# Designing a minibinder against an Actinomycetes phage tail protein

This site on a phage tail protein from Actinomycetes poses a mixed chemical problem. It combines a strand, whose backbone can form hydrogen bonds, with a helix bearing oily side chains and loops carrying charges. A binder has to displace water from this surface without leaving polar groups unsatisfied.

Target sequence: MALSVSSMLALTLRFHVSVDGVDLGGWARCKGLAVKFNPVKVKEGANYLYEPLLPGHLEYPEVTLERAMDKAGAESVQKWLRGRANGWVQSMFGAPGGTAQITLYDARAQEVSSWQLRNVYPSAWKGPDLDAMTLGIAIESLTLVHEGFL

Starting minibinder, 67 residues: ASYYTFRLSPATRAKLRRFFRERGIRSLEGFSADELAELADAFAELPDVDEDEARNFALFLLILFGL

A model of the two together, with the target as the first chain:
Amino acid sequence: MALSVSSMLALTLRFHVSVDGVDLGGWARCKGLAVKFNPVKVKEGANYLYEPLLPGHLEYPEVTLERAMDKAGAESVQKWLRGRANGWVQSMFGAPGGTAQITLYDARAQEVSSWQLRNVYPSAWKGPDLDAMTLGIAIESLTLVHEGFL
Amino acid sequence: ASYYTFRLSPATRAKLRRFFRERGIRSLEGFSADELAELADAFAELPDVDEDEARNFALFLLILFGL
């Protein structure tokens, strides 16, 4: 593990994230662990009052992870992104993607909750400023697309 | 201004999926730098792709394969 749970909590990084065993470290915020349910109308003969819900029309919001940027954290994400390069397009067409584990810890380093996301791939990364470094505290963010919870 | 290294919006991802499907591309494994540059140029020339979408795809390729 790149960071222990105690080190994550000392840095107020309450979410630990890994994808297929690749440790992406601790994150301060995690948004979008949710599901949106978009019903599809299905007509069965003349029965227009019946609208069965089909699982293939569940929508999963993107998951956004945020933390204070540092060099080691950004390098870990970039290394993971490069490891996904060869398979990224395959994941867009339904090939198995990575499985992400996101674990929330309390102040006593006890697991509060855990989520497993199937077929994860990156859709955005706000990392080092390519043009110039700002003098303020930069926020690293990583956005993941997924196809549901395990 | 937002400091994204790359962002592939849902609209951009849908266009990329169609673009890859039409070209028979299922993986970028083994693509040379020249081939990746040609992909970025071809995507940028699509009539429904705007400058931001083209730039984000190019940055994505740069991060994954070059920088």

Every structure and binding verdict here comes from computation, not experiment. Each mutant is made from, and compared with, the current lead, meaning the best binder design so far.

## Y4R

Q: What happens when Tyr4, on the binder's strand, becomes arginine?

A: The modelled interaction gets much stronger, and this mutant becomes the current lead. Tyr4 rested against the target's Lys126. Arg4 lies against target Asp129 and pairs its backbone with Gly127, while binder Ser2 gains a backbone hydrogen bond to Asp129. Longer strand pairing and a neighbouring negative charge probably outweigh repulsion from the target's nearby Arg82.

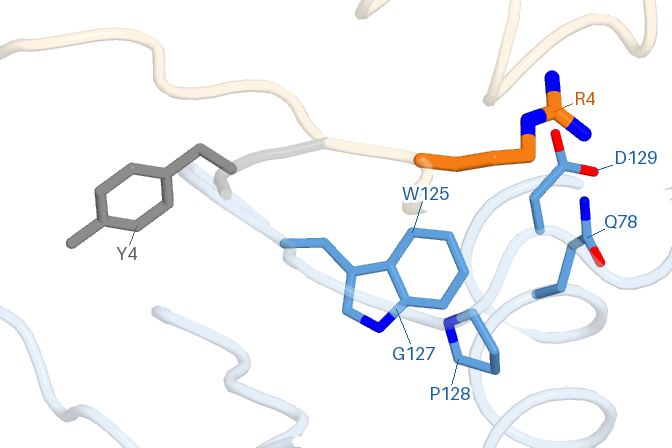
Y4R, with the old binder laid onto the new pose, shows the old side chain in gray, the new in orange, and target Gln78, Trp125, Gly127, Pro128 and Asp129 in blue. The close-ups each come from a single predicted structure, whose polar contacts are dashed; a bond that most other predictions lack is treated as absent in the text.

## R26Y and S27L

Q: How does the binder fare with R26Y and S27L in the loop after its first helix?

A: Its modelled interaction is much weaker, so neither edit stays. Tyr26 still meets the target's Phe93 but lacks Arg26's backbone hydrogen bond to Gln90. Leu27 touches target Asn86 without the hydrogen bond that serine made there. Losing these polar links may explain the result, although the loop gains others and neither edit is isolated.

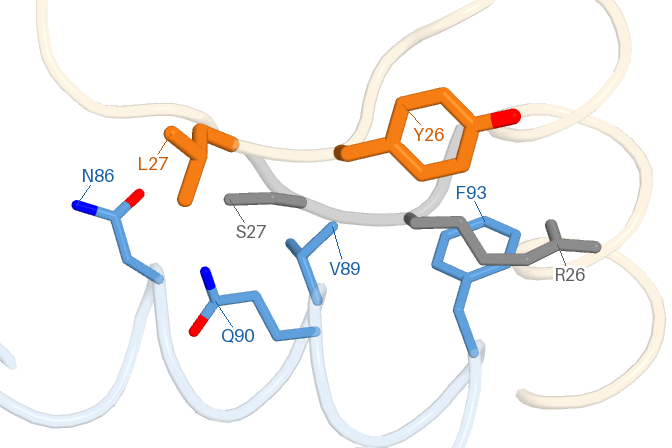
S27L and R26Y appear beside target Asn86, Val89, Gln90 and Phe93.

## L62D

Q: What does L62D do in the binder's third helix?

A: It strengthens the modelled interaction and is carried forward. Neither leucine nor aspartate makes lasting contact with the target here, so the contacts do not explain the gain.

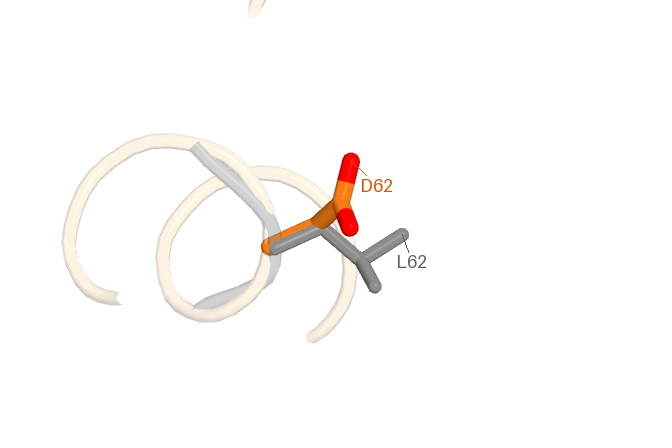
L62D is shown with no target residue close enough to draw.

## A1S and R17Y

Q: What follows from A1S at the binder's amino terminus and R17Y in its first helix?

A: The modelled interaction grows stronger, and both edits join the current lead. Ala1 grazed the target's loop around Thr134, whereas Ser1 has no regular partner. Tyr17 meets target Met92 and Phe93, just as arginine did. An aromatic ring may suit that oily pair, but the gain could come from either edit.

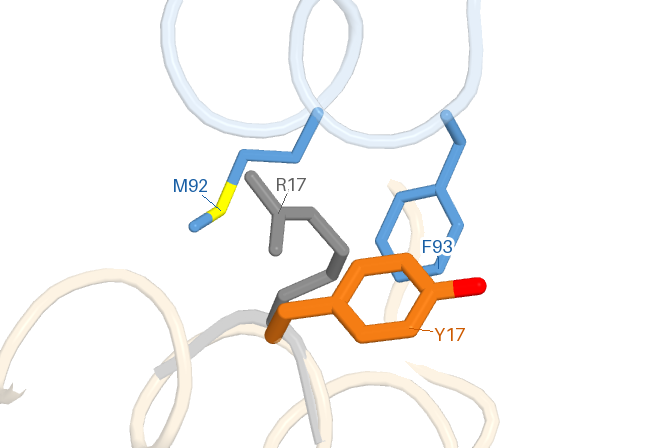
R17Y is shown with target Met92 and Phe93.

## R4K and L16N

Q: How do R4K on the binder's strand and L16N in its first helix compare with the current lead?

A: Together they leave the modelled interaction far weaker and are dropped. Lys4 preserves backbone pairing with the target's Gly127 but loses contact with Asp129. Leu16 leaned on target Trp88, which the polar Asn16 no longer reliably reaches. A shorter cation, a lost hydrophobic contact or both could be responsible.

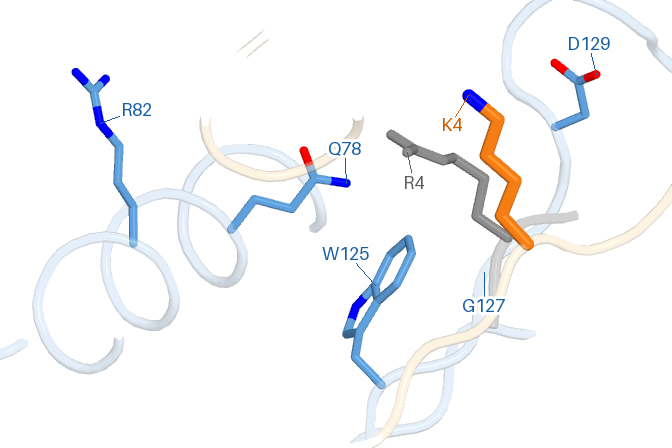
R4K appears among target Gln78, Arg82, Trp125, Gly127 and Asp129.

## F6I and I63N

Q: What comes of F6I on the binder's strand combined with I63N in its third helix?

A: The modelled interaction weakens greatly, and the current lead stands. Binder Phe6 lay along the target's Ser123, Ala124 and Trp125, and binder Ile63 also touched that tryptophan. The mutant cannot be placed reliably on the target, so its contacts are unknown. Removing hydrophobic cover around Trp125 is a plausible cause.

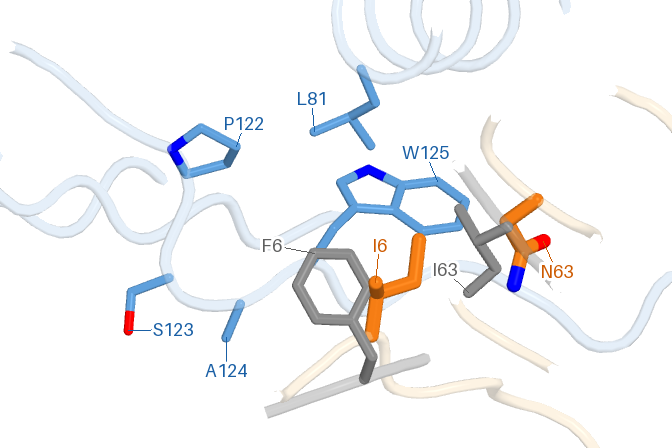
F6I and I63N are shown with target Leu81 and Pro122 through Trp125.

## T5E

Q: What if Thr5 on the binder's strand becomes glutamate?

A: The modelled interaction is essentially unchanged, and the edit is not kept. Glu5 stays against the target's Lys126 but gives up threonine's hydrogen bond to the Trp125 backbone. Placing a negative charge near lysine may offset that loss.

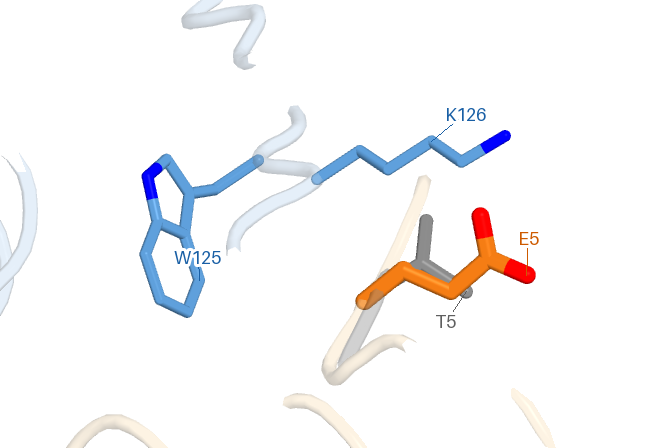
T5E appears next to target Trp125 and Lys126.

## Y3K, F20L and R26Y

Q: What is the effect of Y3K on the binder's strand, F20L in its first helix and R26Y in the following loop?

A: A much weaker modelled interaction results, and the edits are discarded. Lys3 trades tyrosine's contacts with the target's Met69, Lys126 and Ala138 for Asp129. Leu20 loses target Met92, and Tyr26 loses the backbone bond to target Gln90. Binder Ser2 also comes unpaired from Asp129. With changes so widespread, no single edit can be blamed.

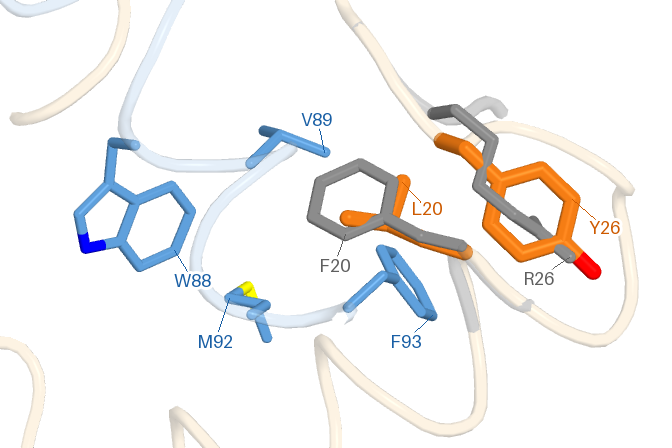
F20L and R26Y are shown with target Trp88, Val89, Met92 and Phe93.

## I25M

Q: How does I25M, in the loop after the binder's first helix, turn out?

A: The modelled interaction gets far weaker, so Ile25 stays. Isoleucine only brushed the target's Val89 and Phe93, and methionine brushes just Phe93. However, binder Arg26 and Ser27 lose contacts with target Gln90, suggesting that the branched isoleucine helps hold the loop in shape.

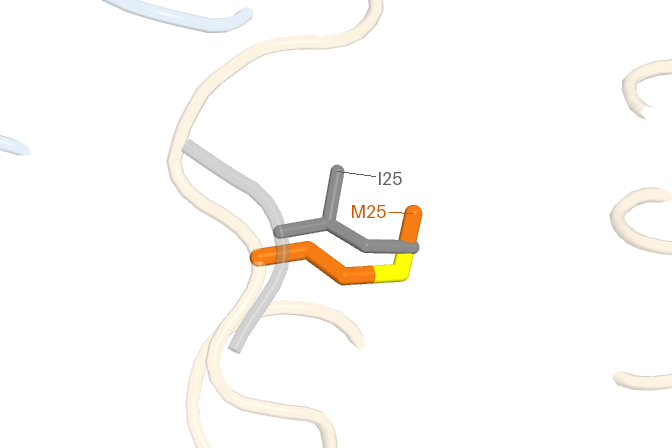
I25M is shown with no target residue near enough to include.

## Y17R, E38R and L64S

Q: What happens with Y17R, E38R and L64S, in the binder's first, second and third helices respectively?

A: The modelled interaction becomes stronger, making this mutant the current lead. Leu64 sat against the target's Leu81 and Ala85. Ser64 keeps the Ala85 contact and hydrogen bonds to the target backbone at Leu81, Gly83, Arg84 and Ala85, where a small hydroxyl side chain plausibly fits well. The restored Arg17 touches target Trp88 and Met92, while position 38 has no consistent target partner before or after. Serine is a tempting explanation, but its share is not isolated.

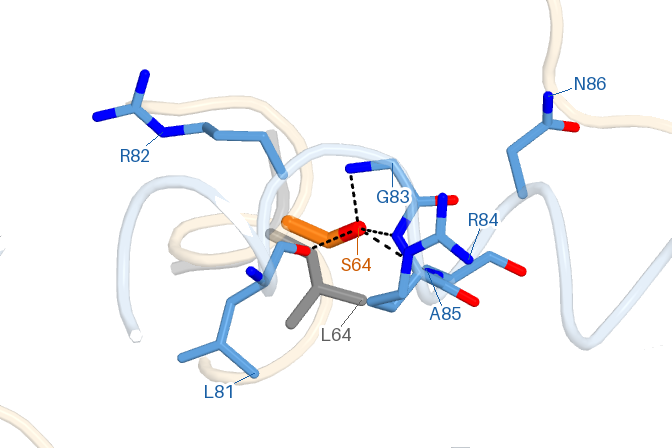
L64S appears beside target residues Leu81 through Asn86.

## R26I

Q: What does replacing the binder's loop residue Arg26 with isoleucine do?

A: It weakens the modelled interaction sharply, and arginine is retained. Both side chains touch the target's Phe93, so the local contacts do not explain the drop. Elsewhere, binder Arg4 loses target Trp125 and binder Phe6 loses target Pro122, which may reflect a shifted pose.

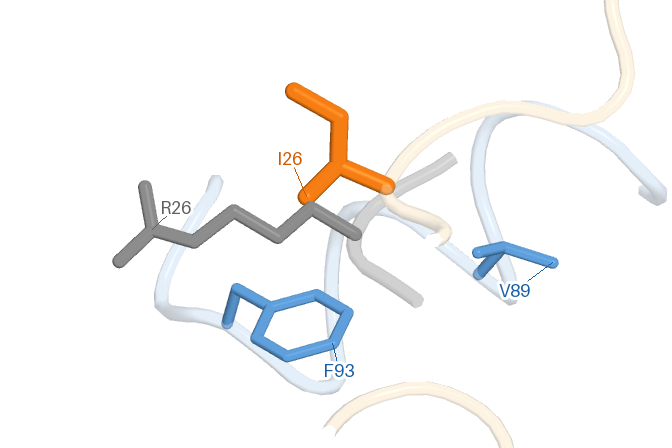
R26I is shown with target Val89 and Phe93.

## T5L

Q: How does leucine serve in place of Thr5 on the binder's strand?

A: With leucine the modelled interaction is much weaker, so Thr5 remains. Leu5 keeps contact with the target's Lys126 but loses the hydrogen bond to Trp125. Glutamate lost that bond at no clear cost in an earlier lead, so the likelier lesson is that this position prefers a polar side chain beside the lysine.

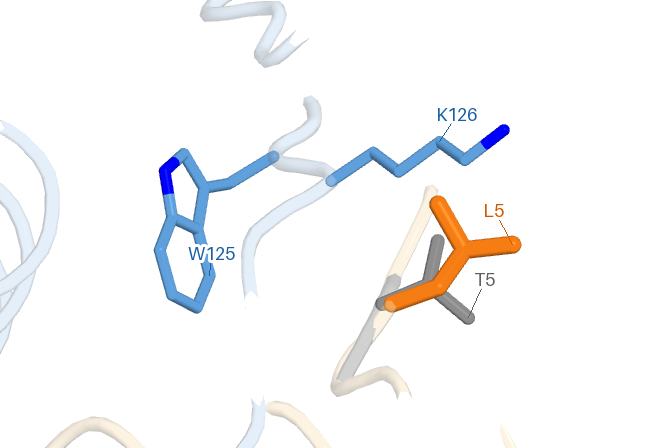
T5L appears beside target Trp125 and Lys126.

## S2G, T5E and L28M

Q: What results from the binder loop edits S2G and L28M together with T5E on the strand?

A: The modelled interaction gets weaker, and none is adopted. Gly2 maintains backbone pairing with the target's Asp129, while Glu5 again lacks the bond to target Trp125. Met28 keeps a backbone hydrogen bond to target Asn86 but no longer nestles against Asn86 or Val89. Looser packing or glycine's flexibility could contribute.

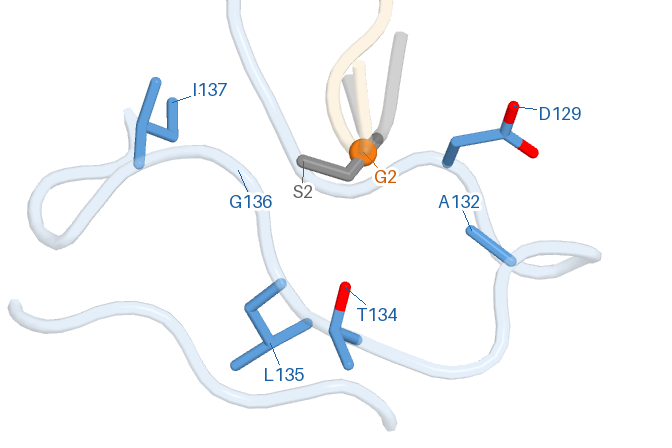
S2G is shown with target Asp129, Ala132 and Thr134 through Ile137.

## L28Y

Q: What if Leu28 in the binder's loop becomes tyrosine?

A: The mutant has a far weaker modelled interaction and is set aside. Tyr28 still reaches the target's Ala85 and Val89 and keeps its backbone bond to Asn86, but stops packing against that asparagine. Binder Ser27 also loses its hydrogen bond to target Gln90. The bulky ring may push the loop out of position.

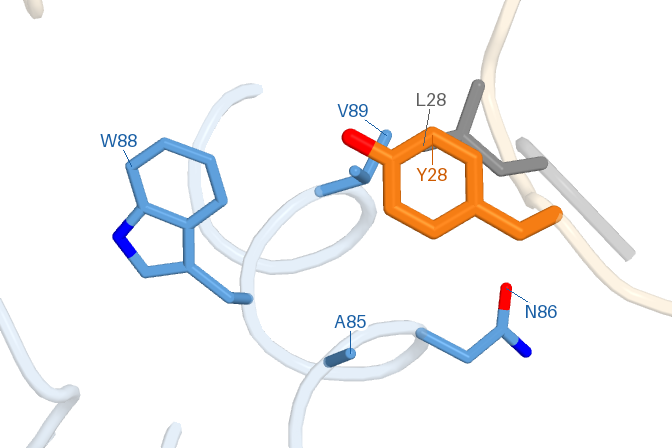
L28Y appears with target Ala85, Asn86, Trp88 and Val89.

## S2G and L28M

Q: How do the loop edits S2G and L28M fare when the binder keeps Thr5?

A: They make the modelled interaction much weaker, leaving the current lead in place. Gly2 still pairs with the target's Asp129. Met28 retains target Val89 this time but again loses packing against Asn86. The drop is larger than with T5E included, so glutamate is unlikely to have caused that earlier loss. The effects of S2G and L28M remain unseparated.

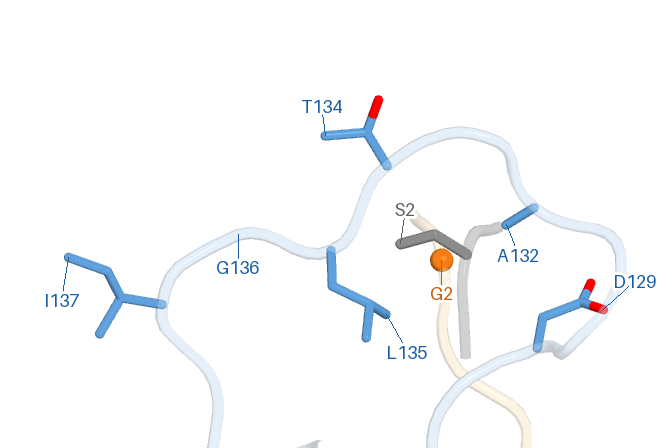
S2G is drawn near target Asp129, Ala132 and Thr134 through Ile137.

## F6Y

Q: What does adding a hydroxyl to the binder's strand residue Phe6, through F6Y, do?

A: The modelled interaction becomes far weaker, and Phe6 is kept. Tyr6 preserves the contacts along the target's Ser123 to Trp125 but loses Leu81 and Pro122. This hydrophobic spot probably lacks the room or the hydrogen-bond partner that a hydroxyl needs.

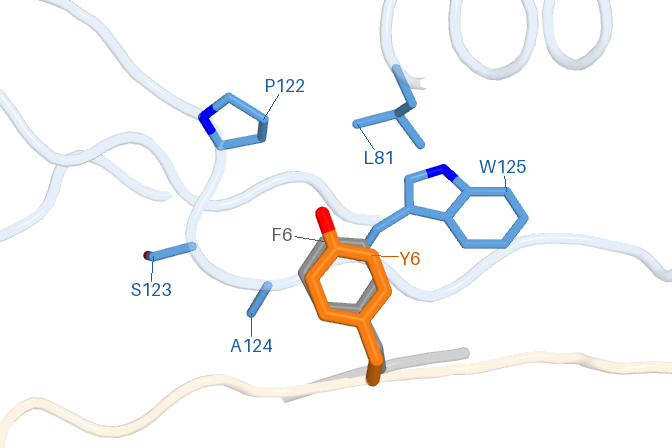
F6Y is shown with target Leu81 and Pro122 through Trp125.

## G66Y

Q: What is the outcome of G66Y, near the binder's carboxyl terminus?

A: A large weakening of the modelled interaction follows, so Gly66 stays. Either residue only skims the target's Arg82, leaving the result unexplained by direct contact. Glycine may permit a backbone shape that tyrosine disfavors.

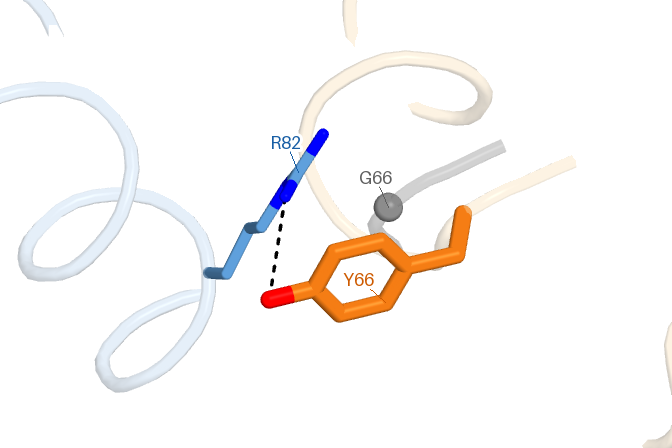
G66Y appears near target Arg82.

## Y3E and R26Y

Q: How does the binder respond to Y3E on its strand with R26Y in its loop?

A: Its modelled interaction gets much weaker, and both edits are dropped. Tyr3 rested on the target's Lys126, whereas Glu3 finds no stable partner despite its complementary charge. Tyr26 still touches target Phe93, and binder Arg4 loses target Asp129. Either edit could matter, since every mutant replacing Arg26 fares poorly.

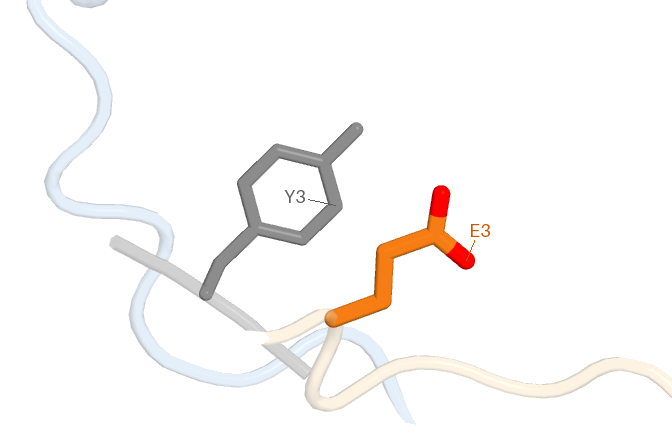
Y3E is shown with the old binder laid onto the new pose and no target residue close enough to draw.

## The resulting design

The best design overall is the lead formed by Y17R, E38R and L64S. It differs from the start by A1S, Y4R, E38R, L62D and L64S, with position 17 back to arginine. Its modelled interaction is much stronger than the starting design's, and its interface is predicted with confidence.

Final sequence: SSYRTFRLSPATRAKLRRFFRERGIRSLEGFSADELARLADAFAELPDVDEDEARNFALFLDISFGL

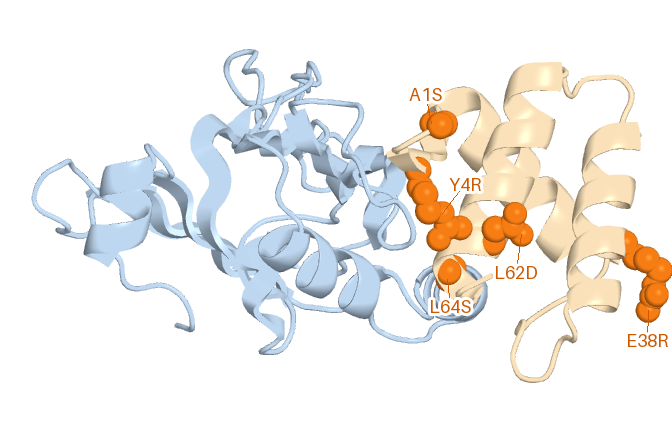
The whole final complex shows the target in pale blue and the binder in pale orange, with side chains that differ from the start as orange spheres.

## What this target wants from a binder

The predictions favor a binder strand that pairs its backbone, at positions 2, 4, 6 and 8, with the target's Asp129, Gly127, Trp125 and Ser123. Along it they prefer arginine at 4, a polar residue such as threonine at 5, and phenylalanine at 6. Tyr3 appears worth keeping, though it is only changed alongside other edits.

Against the target's Trp88, Val89, Met92 and Phe93, the favored design places hydrophobic Leu16, Phe20 and Leu28 and the long side chains of Arg17 and Arg26. Binder Ile25 seems to support the loop from which Ser27 hydrogen bonds to target Asn86 and Gln90. Binder Arg13 forms a salt bridge with target Glu62, Ile63 covers target Leu81 and Trp125, and the small, polar Ser64 engages the target backbone around Gly83.

The predictions disfavor leucine at binder position 5, methionine at 25, isoleucine at 26 and tyrosine at 6, 28 or 66. Residues with little or no target contact deserve care too, since single edits at 25, 62 and 66 all change predicted binding.